# Fitting a helical minibinder to a helix-turn-helix protein

This site asks a binder to cover a hydrophobic patch while accommodating the glutamines, hydroxyl groups and arginines beside it, all of which pay a price for leaving water. The target is a helix-turn-helix type 11 domain-containing protein from Bacillaceae, and the binder is a 76-residue miniprotein that meets it mainly through its first helix.

Target sequence: MNINERALVHLSGIYSKLLGYLLVHRDADGNVAYDISELSDELGLSKRTAILRMQQLEQFGAIQTEKQGVCRIITTRIEKTPISLCYQALHALKRKPGLAEDPLKLADEMNVDEKDAEMILHVLSK

Starting binder: SRARLVEYLQQLAGFYYYEHLHLAEKRIVAELERQHGPAVTAEEREAREAELDRRMEKVAAEAAAFYARLIQRELQ

Co-folded model of the target and the binder:
């Protein structure tokens, strides 16, 4: 698994783009009625890819499926996912390289638990 | 702590796995188009979709095995 800034930016951008589409089509209650074929056509994706990416957004906690073809938007950001946290950590380390040796300060910088910062540093060191 | 690390690695691998499937699907679609030309009739489209599904099933199985091994290596 190759974890680098370019890959993390790309992966984060993919899911932000899908969330952006859902935001444009949401109603006043934050619900989105959608047709997976129309969604996939609009975004230039295969139906298979669109379905899988919707499933991943739900796994992040960014959306919640209410019923087939209807989801509710929970957050406008892909927060606290491993991808987002690794991206934030790489940016923090770019500014303050010494954070790589201080999980507590990294946790404070990222507003996460120290244990999460330790896991991120472990993952990035591989 | 170990259970949380496993969850973290699985979620990270999931992101890479689904992107791998997406890129593989694009590559296979382009290859089938190059080999056979565009699918024009309903019969041709159905056959093309069935072949794509078959190839993607193999890609998914191989990628799942690859990421499962990668996670186990990271946990050592």
């Amino acid at each position: 698994m190759n974890i680098n800034e370019r890959a993390l930016v790309h992966l984060s951008g993919i899911y932000s783009k899908l969330l952006g589409y859902l935001l444009v089509h949401r109603d006043a209650d934050g619900n989105v009625a959608y047709d997976i074929s129309e969604l996939s056509d609009e975004l230039g994706l295969s139906k298979r890819t669109a379905i899988l990416r919707m499933q991943q957004l739900e796994q992040f906690g960014a959306i919640q499926t209410e019923k087939q073809g209807v989801c509710r938007i929970i957050t406008t950001r892909i927060e606290k996912t491993p991808i987002s946290l690794c991206y934030q950590a790489l940016h923090a380390l770019k500014r303050k390289p010494g954070l790589a040796e201080d999980p507590l300060k990294l946790a404070d910088e990222m507003n996460v638990d120290e244990k999460d910062a330790e896991m991120i540093l472990h993952v990035l060191s591989k | 702590s170990r259970a949380r690390l496993v969850e973290y690695l699985q979620q990270l691998a999931g992101f890479y796995y689904y992107e791998h499937l997406h890129l593989a699907e694009k590559r296979i679609v382009a290859e089938l188009e190059r080999q056979h030309g565009p699918a024009v009739t309903a019969e041709e489209r159905e056959a093309r979709e069935a072949e794509l599904d078959r190839r993607m099933e193999k890609v998914a199985a191989e990628a799942a095995a690859f990421y499962a091994r990668l996670i186990q290596r990271e946990l050592q």

All structures and changes in binding described here are computed, and none has been checked by experiment. Edits always refer to the binder, and each design is built from, and compared with, the best design so far.

## 1. E19D/E25K

With E19D/E25K, predicted binding is greatly reduced. On helix 1, E19 hydrogen-bonds to target H10 and pairs with target R53, while E25 engages target S46, T49 and R48. The variant cannot be placed reliably. Aspartate may fall short of its partners and lysine may repel R48, but their effects cannot be separated.

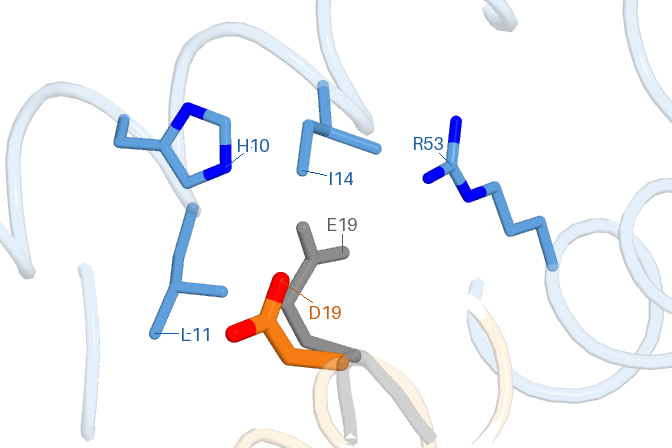
E19D, overlaid on the earlier pose, with the old side chain gray, the new one orange and target H10, L11, I14 and R53 blue. In every panel, a dashed line is a polar contact in that particular model; the description keeps to bonds found in a majority of the models.

## 2. Y8D

Y8D is predicted to diminish binding sharply. The tyrosine, early in helix 1, lies against target P82, M119, I120 and V123, and no convincing complex emerges with aspartate. A short, charged side chain probably covers little of this greasy patch and is costly to bury.

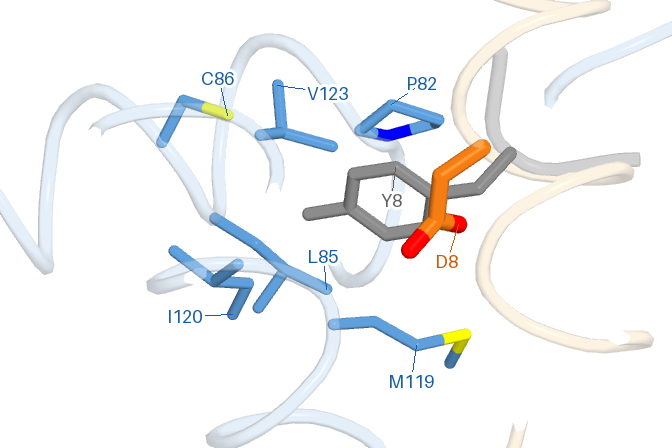
Y8D, overlaid on the earlier pose, among target P82, M119, I120 and V123.

## 3. F15Y

F15Y makes the modelled interface deteriorate severely, leaving the binder's position uncertain. Midway along helix 1, the phenylalanine nestles among target Y15, Q56, F60 and I83. The edit adds only a hydroxyl, so I suspect that the ring's tip has no spare room or no suitably placed polar partner.

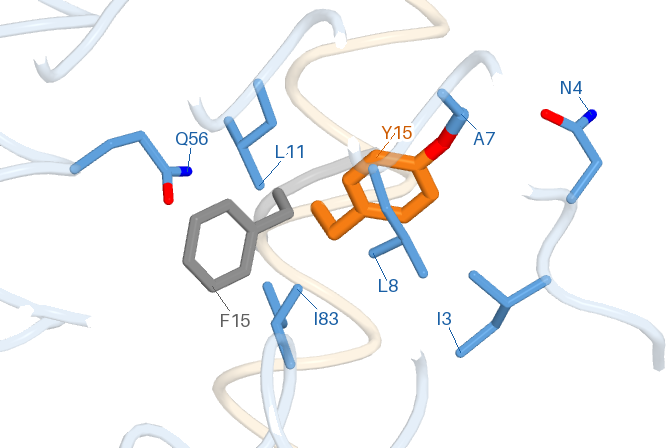
F15Y with target residues including L11, Q56 and I83.

## 4. H22Y

H22Y greatly reduces predicted binding. Farther along helix 1, the histidine rests on target T49 and hydrogen-bonds to it. The larger ring may be hard to accommodate in this design, although there is no dependable model of the complex to check that against.

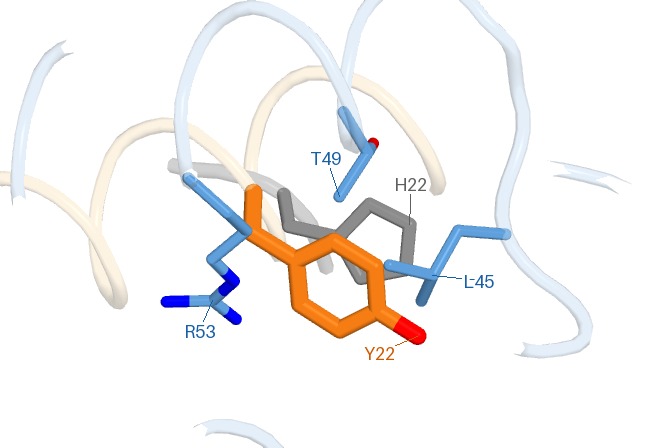
H22Y beside target L45, T49 and R53.

## 5. Y8F

Y8F is predicted to boost binding strongly, and it is carried forward. The ring keeps its contacts with target P82, M119, I120 and V123 and adds C86. Nearby, binder L5 reaches target M119 and binder L9 reaches target V123. Removing the hydroxyl probably lets the ring settle into the patch without burying a polar group, which also fits the result with aspartate.

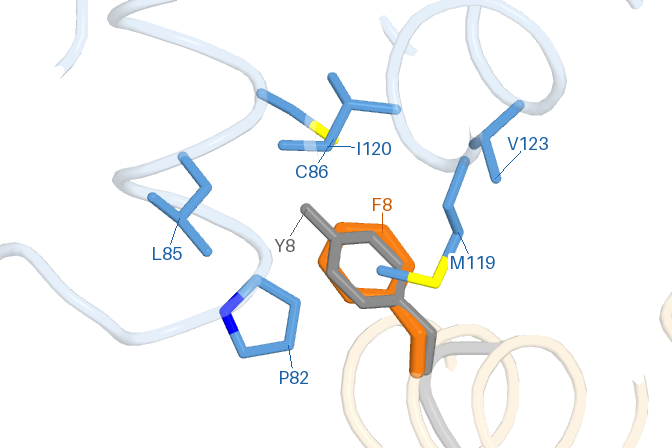
Y8F among target P82, C86, M119, I120 and V123.

## 6. F15T/M56W

The modelled interface improves with F15T/M56W, and both edits join Y8F in the best design so far. Threonine gives up the ring's contacts with target Y15, F60 and T81, but keeps I83, touches L11 and hydrogen-bonds to Q56. Unlike tyrosine, it holds its hydroxyl close to the backbone. On helix 2, tryptophan lies against target R48, as methionine did. Either the new hydrogen bonding or an aromatic face beside arginine could help, and neither edit is tested alone.

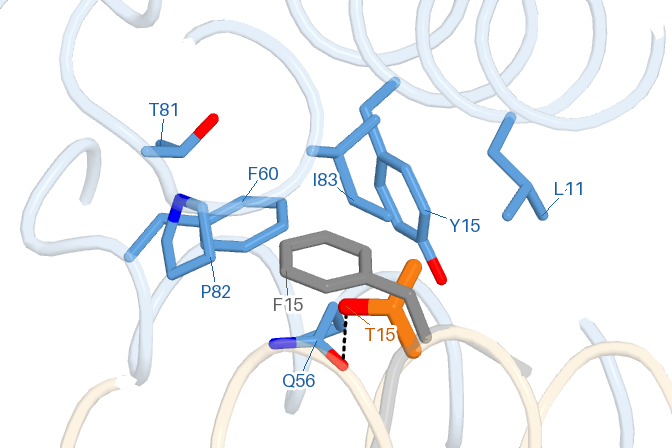
F15T with target L11, Y15, Q56, F60 and I83.

## 7. Y18V

Y18V improves predicted binding and is kept. On helix 1, the tyrosine touches target L52 and Q56 and hydrogen-bonds to Q59, whereas valine sits against target L52 and R53. Binder W56 now reaches target L52 too, and a backbone hydrogen bond to target Q56 passes from binder T15 to Q11. The smaller side chain may let the helices seat better.

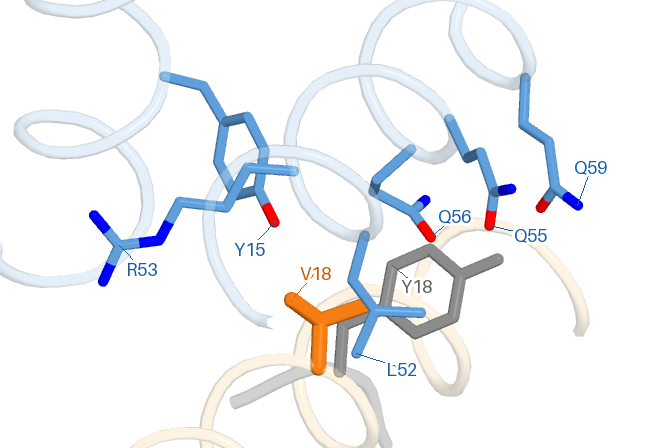
Y18V near target L52, R53, Q56 and Q59.

## 8. L12H

Predicted binding falls steeply with L12H. The leucine, on helix 1, lies between the target's N-terminal M1 and I3 and its P82 and I83. Histidine yields no trustworthy arrangement of the two chains, probably because a flat, polar ring is a poor substitute in this aliphatic cluster.

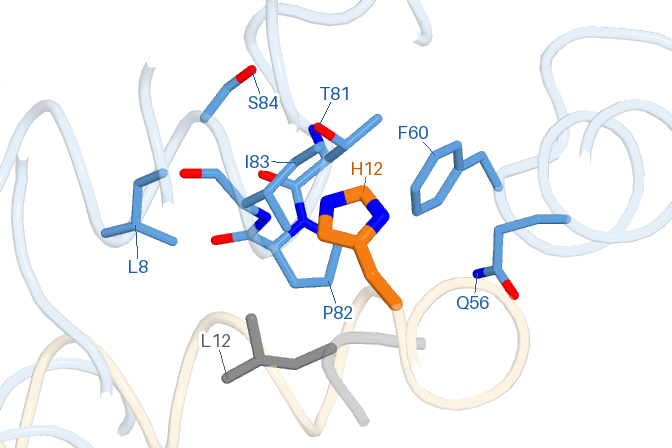
L12H, overlaid on the earlier pose, with target residues including F60, P82 and I83.

## 9. E25L

E25L is predicted to diminish binding greatly, and the variant has no well-defined placement. The glutamate hydrogen-bonds to target S46 and forms a salt bridge with R48. Leucine can do neither. Together with the first design, this suggests that the carboxylate matters here.

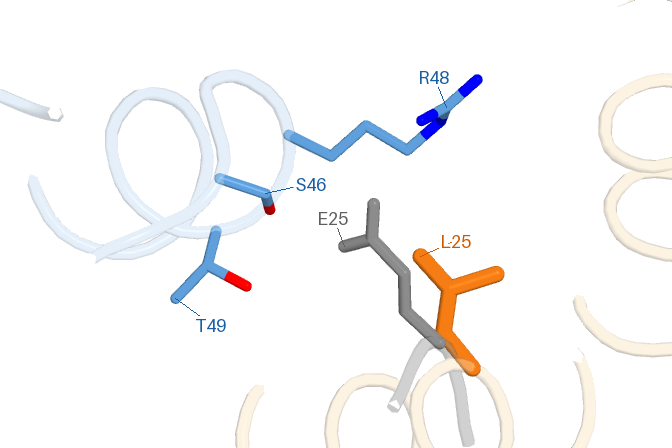
E25L, overlaid on the earlier pose, beside target S46, R48 and T49.

## 10. H22Y

H22Y, tried on the current background, leaves predicted binding about unchanged and is not kept. Tyrosine still touches target T49 but loses the hydrogen bond, while binder E25 gains one to that threonine. The contrast with design 4 suggests that the intervening edits have changed what this position tolerates.

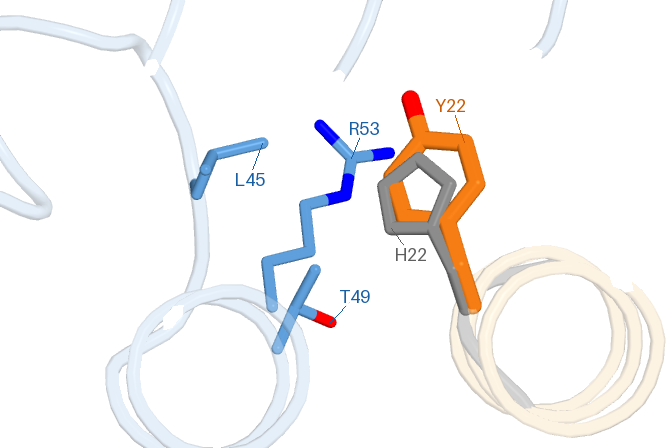
H22Y with target L45, T49 and R53.

## 11. G14S

G14S makes little difference to predicted binding, so glycine stays. This helix 1 position only grazes target Q56, and serine adds hydrogen bonds to both Q56 and Q59. However, binder Q11 loses its backbone hydrogen bond to target Q56, and nearby packing shifts. The gains and losses may simply cancel.

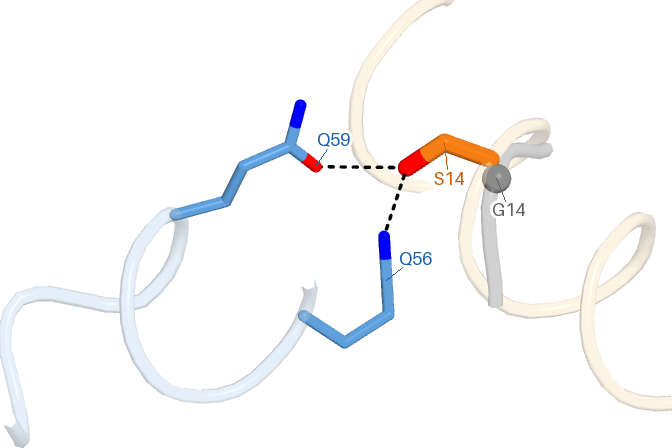
G14S facing target Q56 and Q59.

## 12. L9R/L12K

With L9R/L12K, the modelled interface deteriorates drastically and no reliable complex remains. Binder L9 normally covers target V123, a helical turn from where L12 meets target M1, I3, P82 and I83. Burying charges there is probably expensive. The L12H result makes position 12 a plausible culprit, but the share due to L9R is unknown.

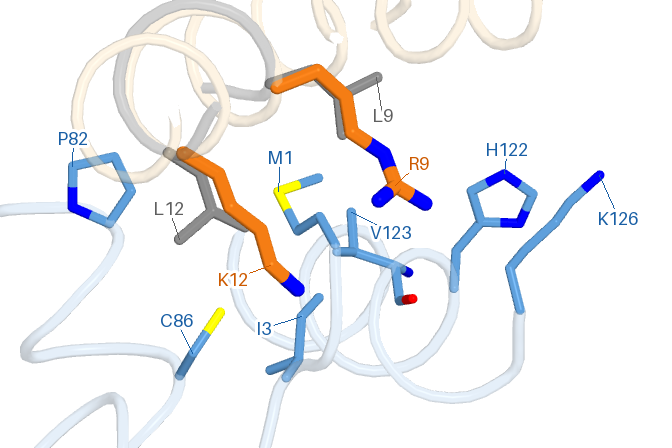
L9R/L12K, overlaid on the earlier pose, near target M1, I3, P82 and V123.

## 13. A13Y

Predicted binding is essentially unchanged by A13Y, which is set aside. Both side chains touch target M1 from helix 1. Binder T15 gains contacts with target Q56 and F60, but binder L12 loses target M1 and I3, and binder Y16 loses its hydrogen bond to target N2. The added bulk seems merely to redistribute contacts.

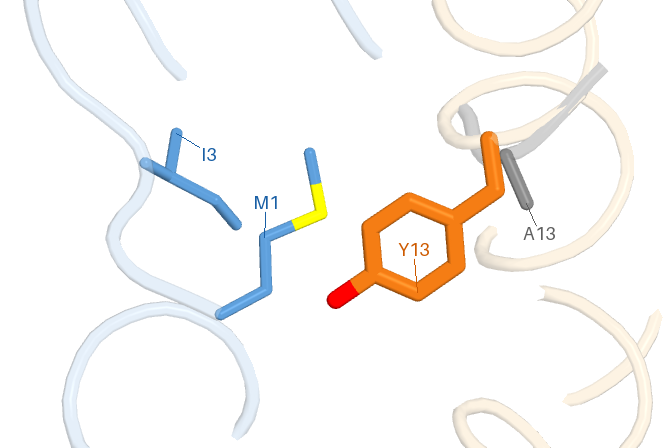
A13Y next to target M1 and I3.

## 14. Y16F

Y16F leaves predicted binding much as it is, and tyrosine is retained. Either ring reaches from helix 1 to target M1, N2 and L11. Phenylalanine forfeits the hydrogen bond to the N2 backbone and picks up target I3 and L8, so extra nonpolar contact may compensate.

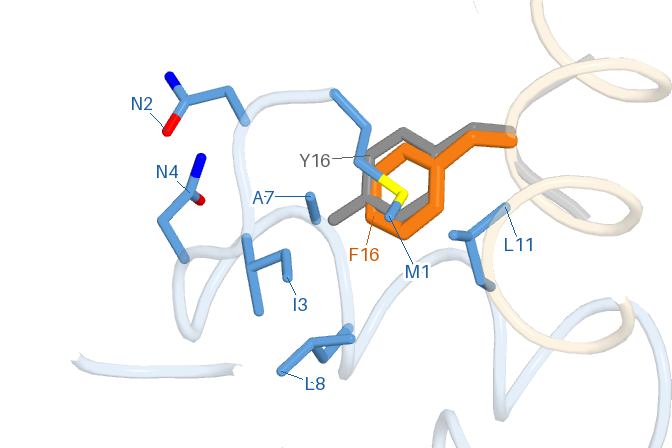
Y16F among target M1, N2, I3, L8 and L11.

## 15. H22L

H22L causes a large drop in predicted binding. Leucine touches target T49 without hydrogen-bonding to it, and binder Q11 loses its hydrogen bonds to target Q56 and Q59. The missing bond to T49 cannot be the whole explanation, since tyrosine also lacks it in design 10. A flat ring with a polar group may suit this spot better, but the contacts do not settle the matter.

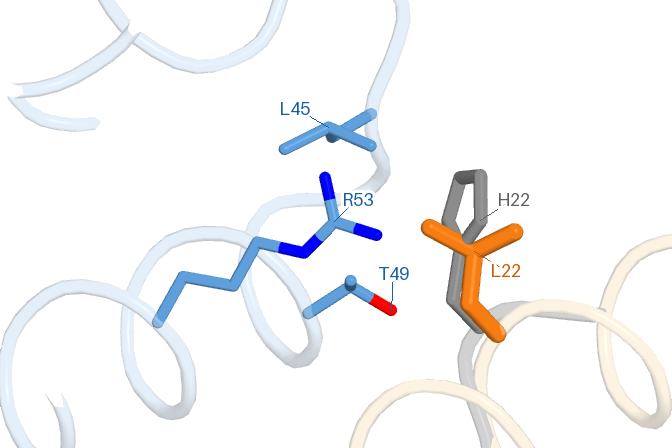
H22L beside target L45, T49 and R53.

## 16. F8V

F8V reduces predicted binding. Valine retains target P82 and M119 but no longer reaches L85, C86, I120 or V123. Being hydrophobic is apparently only part of the requirement, and the side chain also needs the size to span the patch.

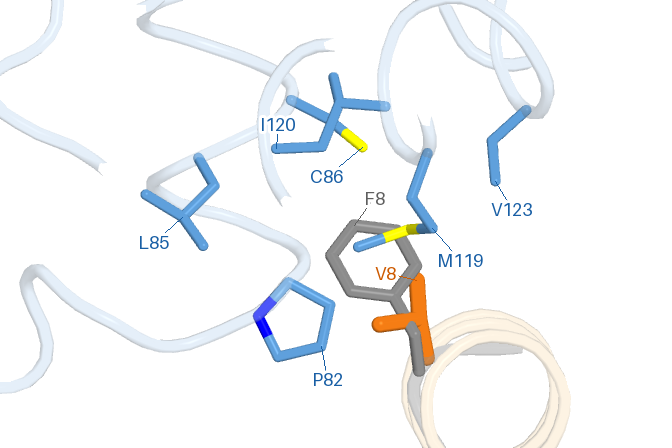
F8V with target P82, L85, C86, M119, I120 and V123.

## 17. D53A

With D53A, predicted binding holds roughly steady, and the edit is not adopted. The aspartate on helix 2 forms a salt bridge with target R48, which alanine hardly reaches. Binder E25 and E49 also pair with that arginine in the best design so far, perhaps making this bridge dispensable.

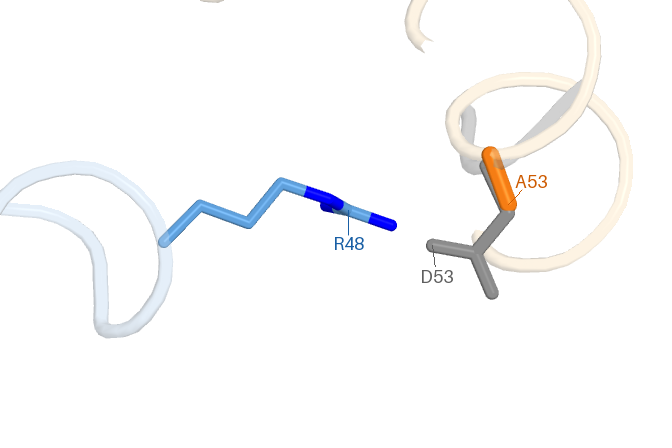
D53A opposite target R48.

## 18. R4L

R4L has no appreciable effect on predicted binding, so arginine remains. Near the start of helix 1, it pairs with target D116 and lies against M119, whereas leucine only brushes M119. A salt bridge at the rim probably contributes little because water competes for both charges.

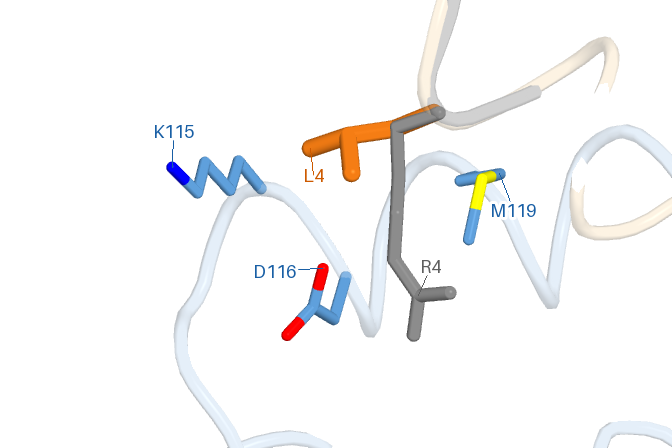
R4L near target K115, D116 and M119.

## What this target wants from a binder

The best design overall is design 7, carrying Y8F/F15T/Y18V/M56W. Its predicted binding is greatly improved over the start, and its interface is modelled with confidence.

Final binder: SRARLVEFLQQLAGTYYVEHLHLAEKRIVAELERQHGPAVTAEEREAREAELDRRWEKVAAEAAAFYARLIQRELQ

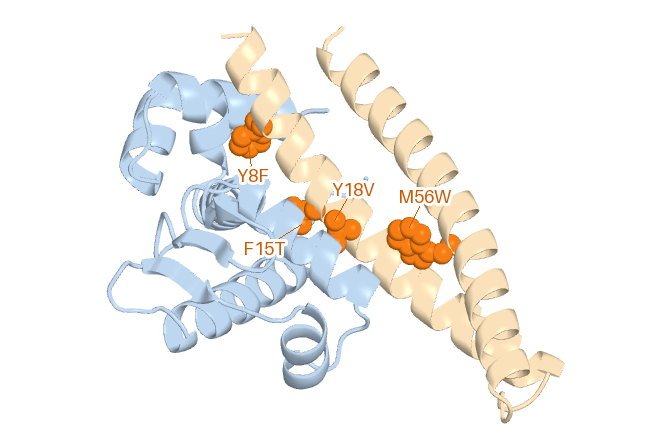
The final complex, with the target pale blue, the binder pale orange and the side chains that differ from the start as orange spheres.

At the hydrophobic end of the site, the predictions favor a large nonpolar ring at binder position 8, spread over target P82, C86, M119 and V123, and leucine at position 12, between the target's N-terminus and I83. Polar or charged replacements fare badly at both, and valine appears too small at 8. Nearby, binder position 16 accepts tyrosine or phenylalanine.

In the middle, they favor compact side chains: valine at binder position 18 against target L52, and threonine at 15 beside target Q56, the latter supported only in combination with tryptophan at binder position 56. Tyrosine at binder position 15 is best avoided.

At the polar end, they favor binder E25 facing target S46 and R48, and binder H22 on target T49. Leucine is disfavored at both, and tolerance of tyrosine at 22 depends on the background. Binder E19, facing target H10 and R53, is prudent to keep, though it is never edited alone. The salt bridges from binder R4 and D53 can each be given up at little predicted cost, and neither serine at 14 nor tyrosine at 13 brings a predicted gain.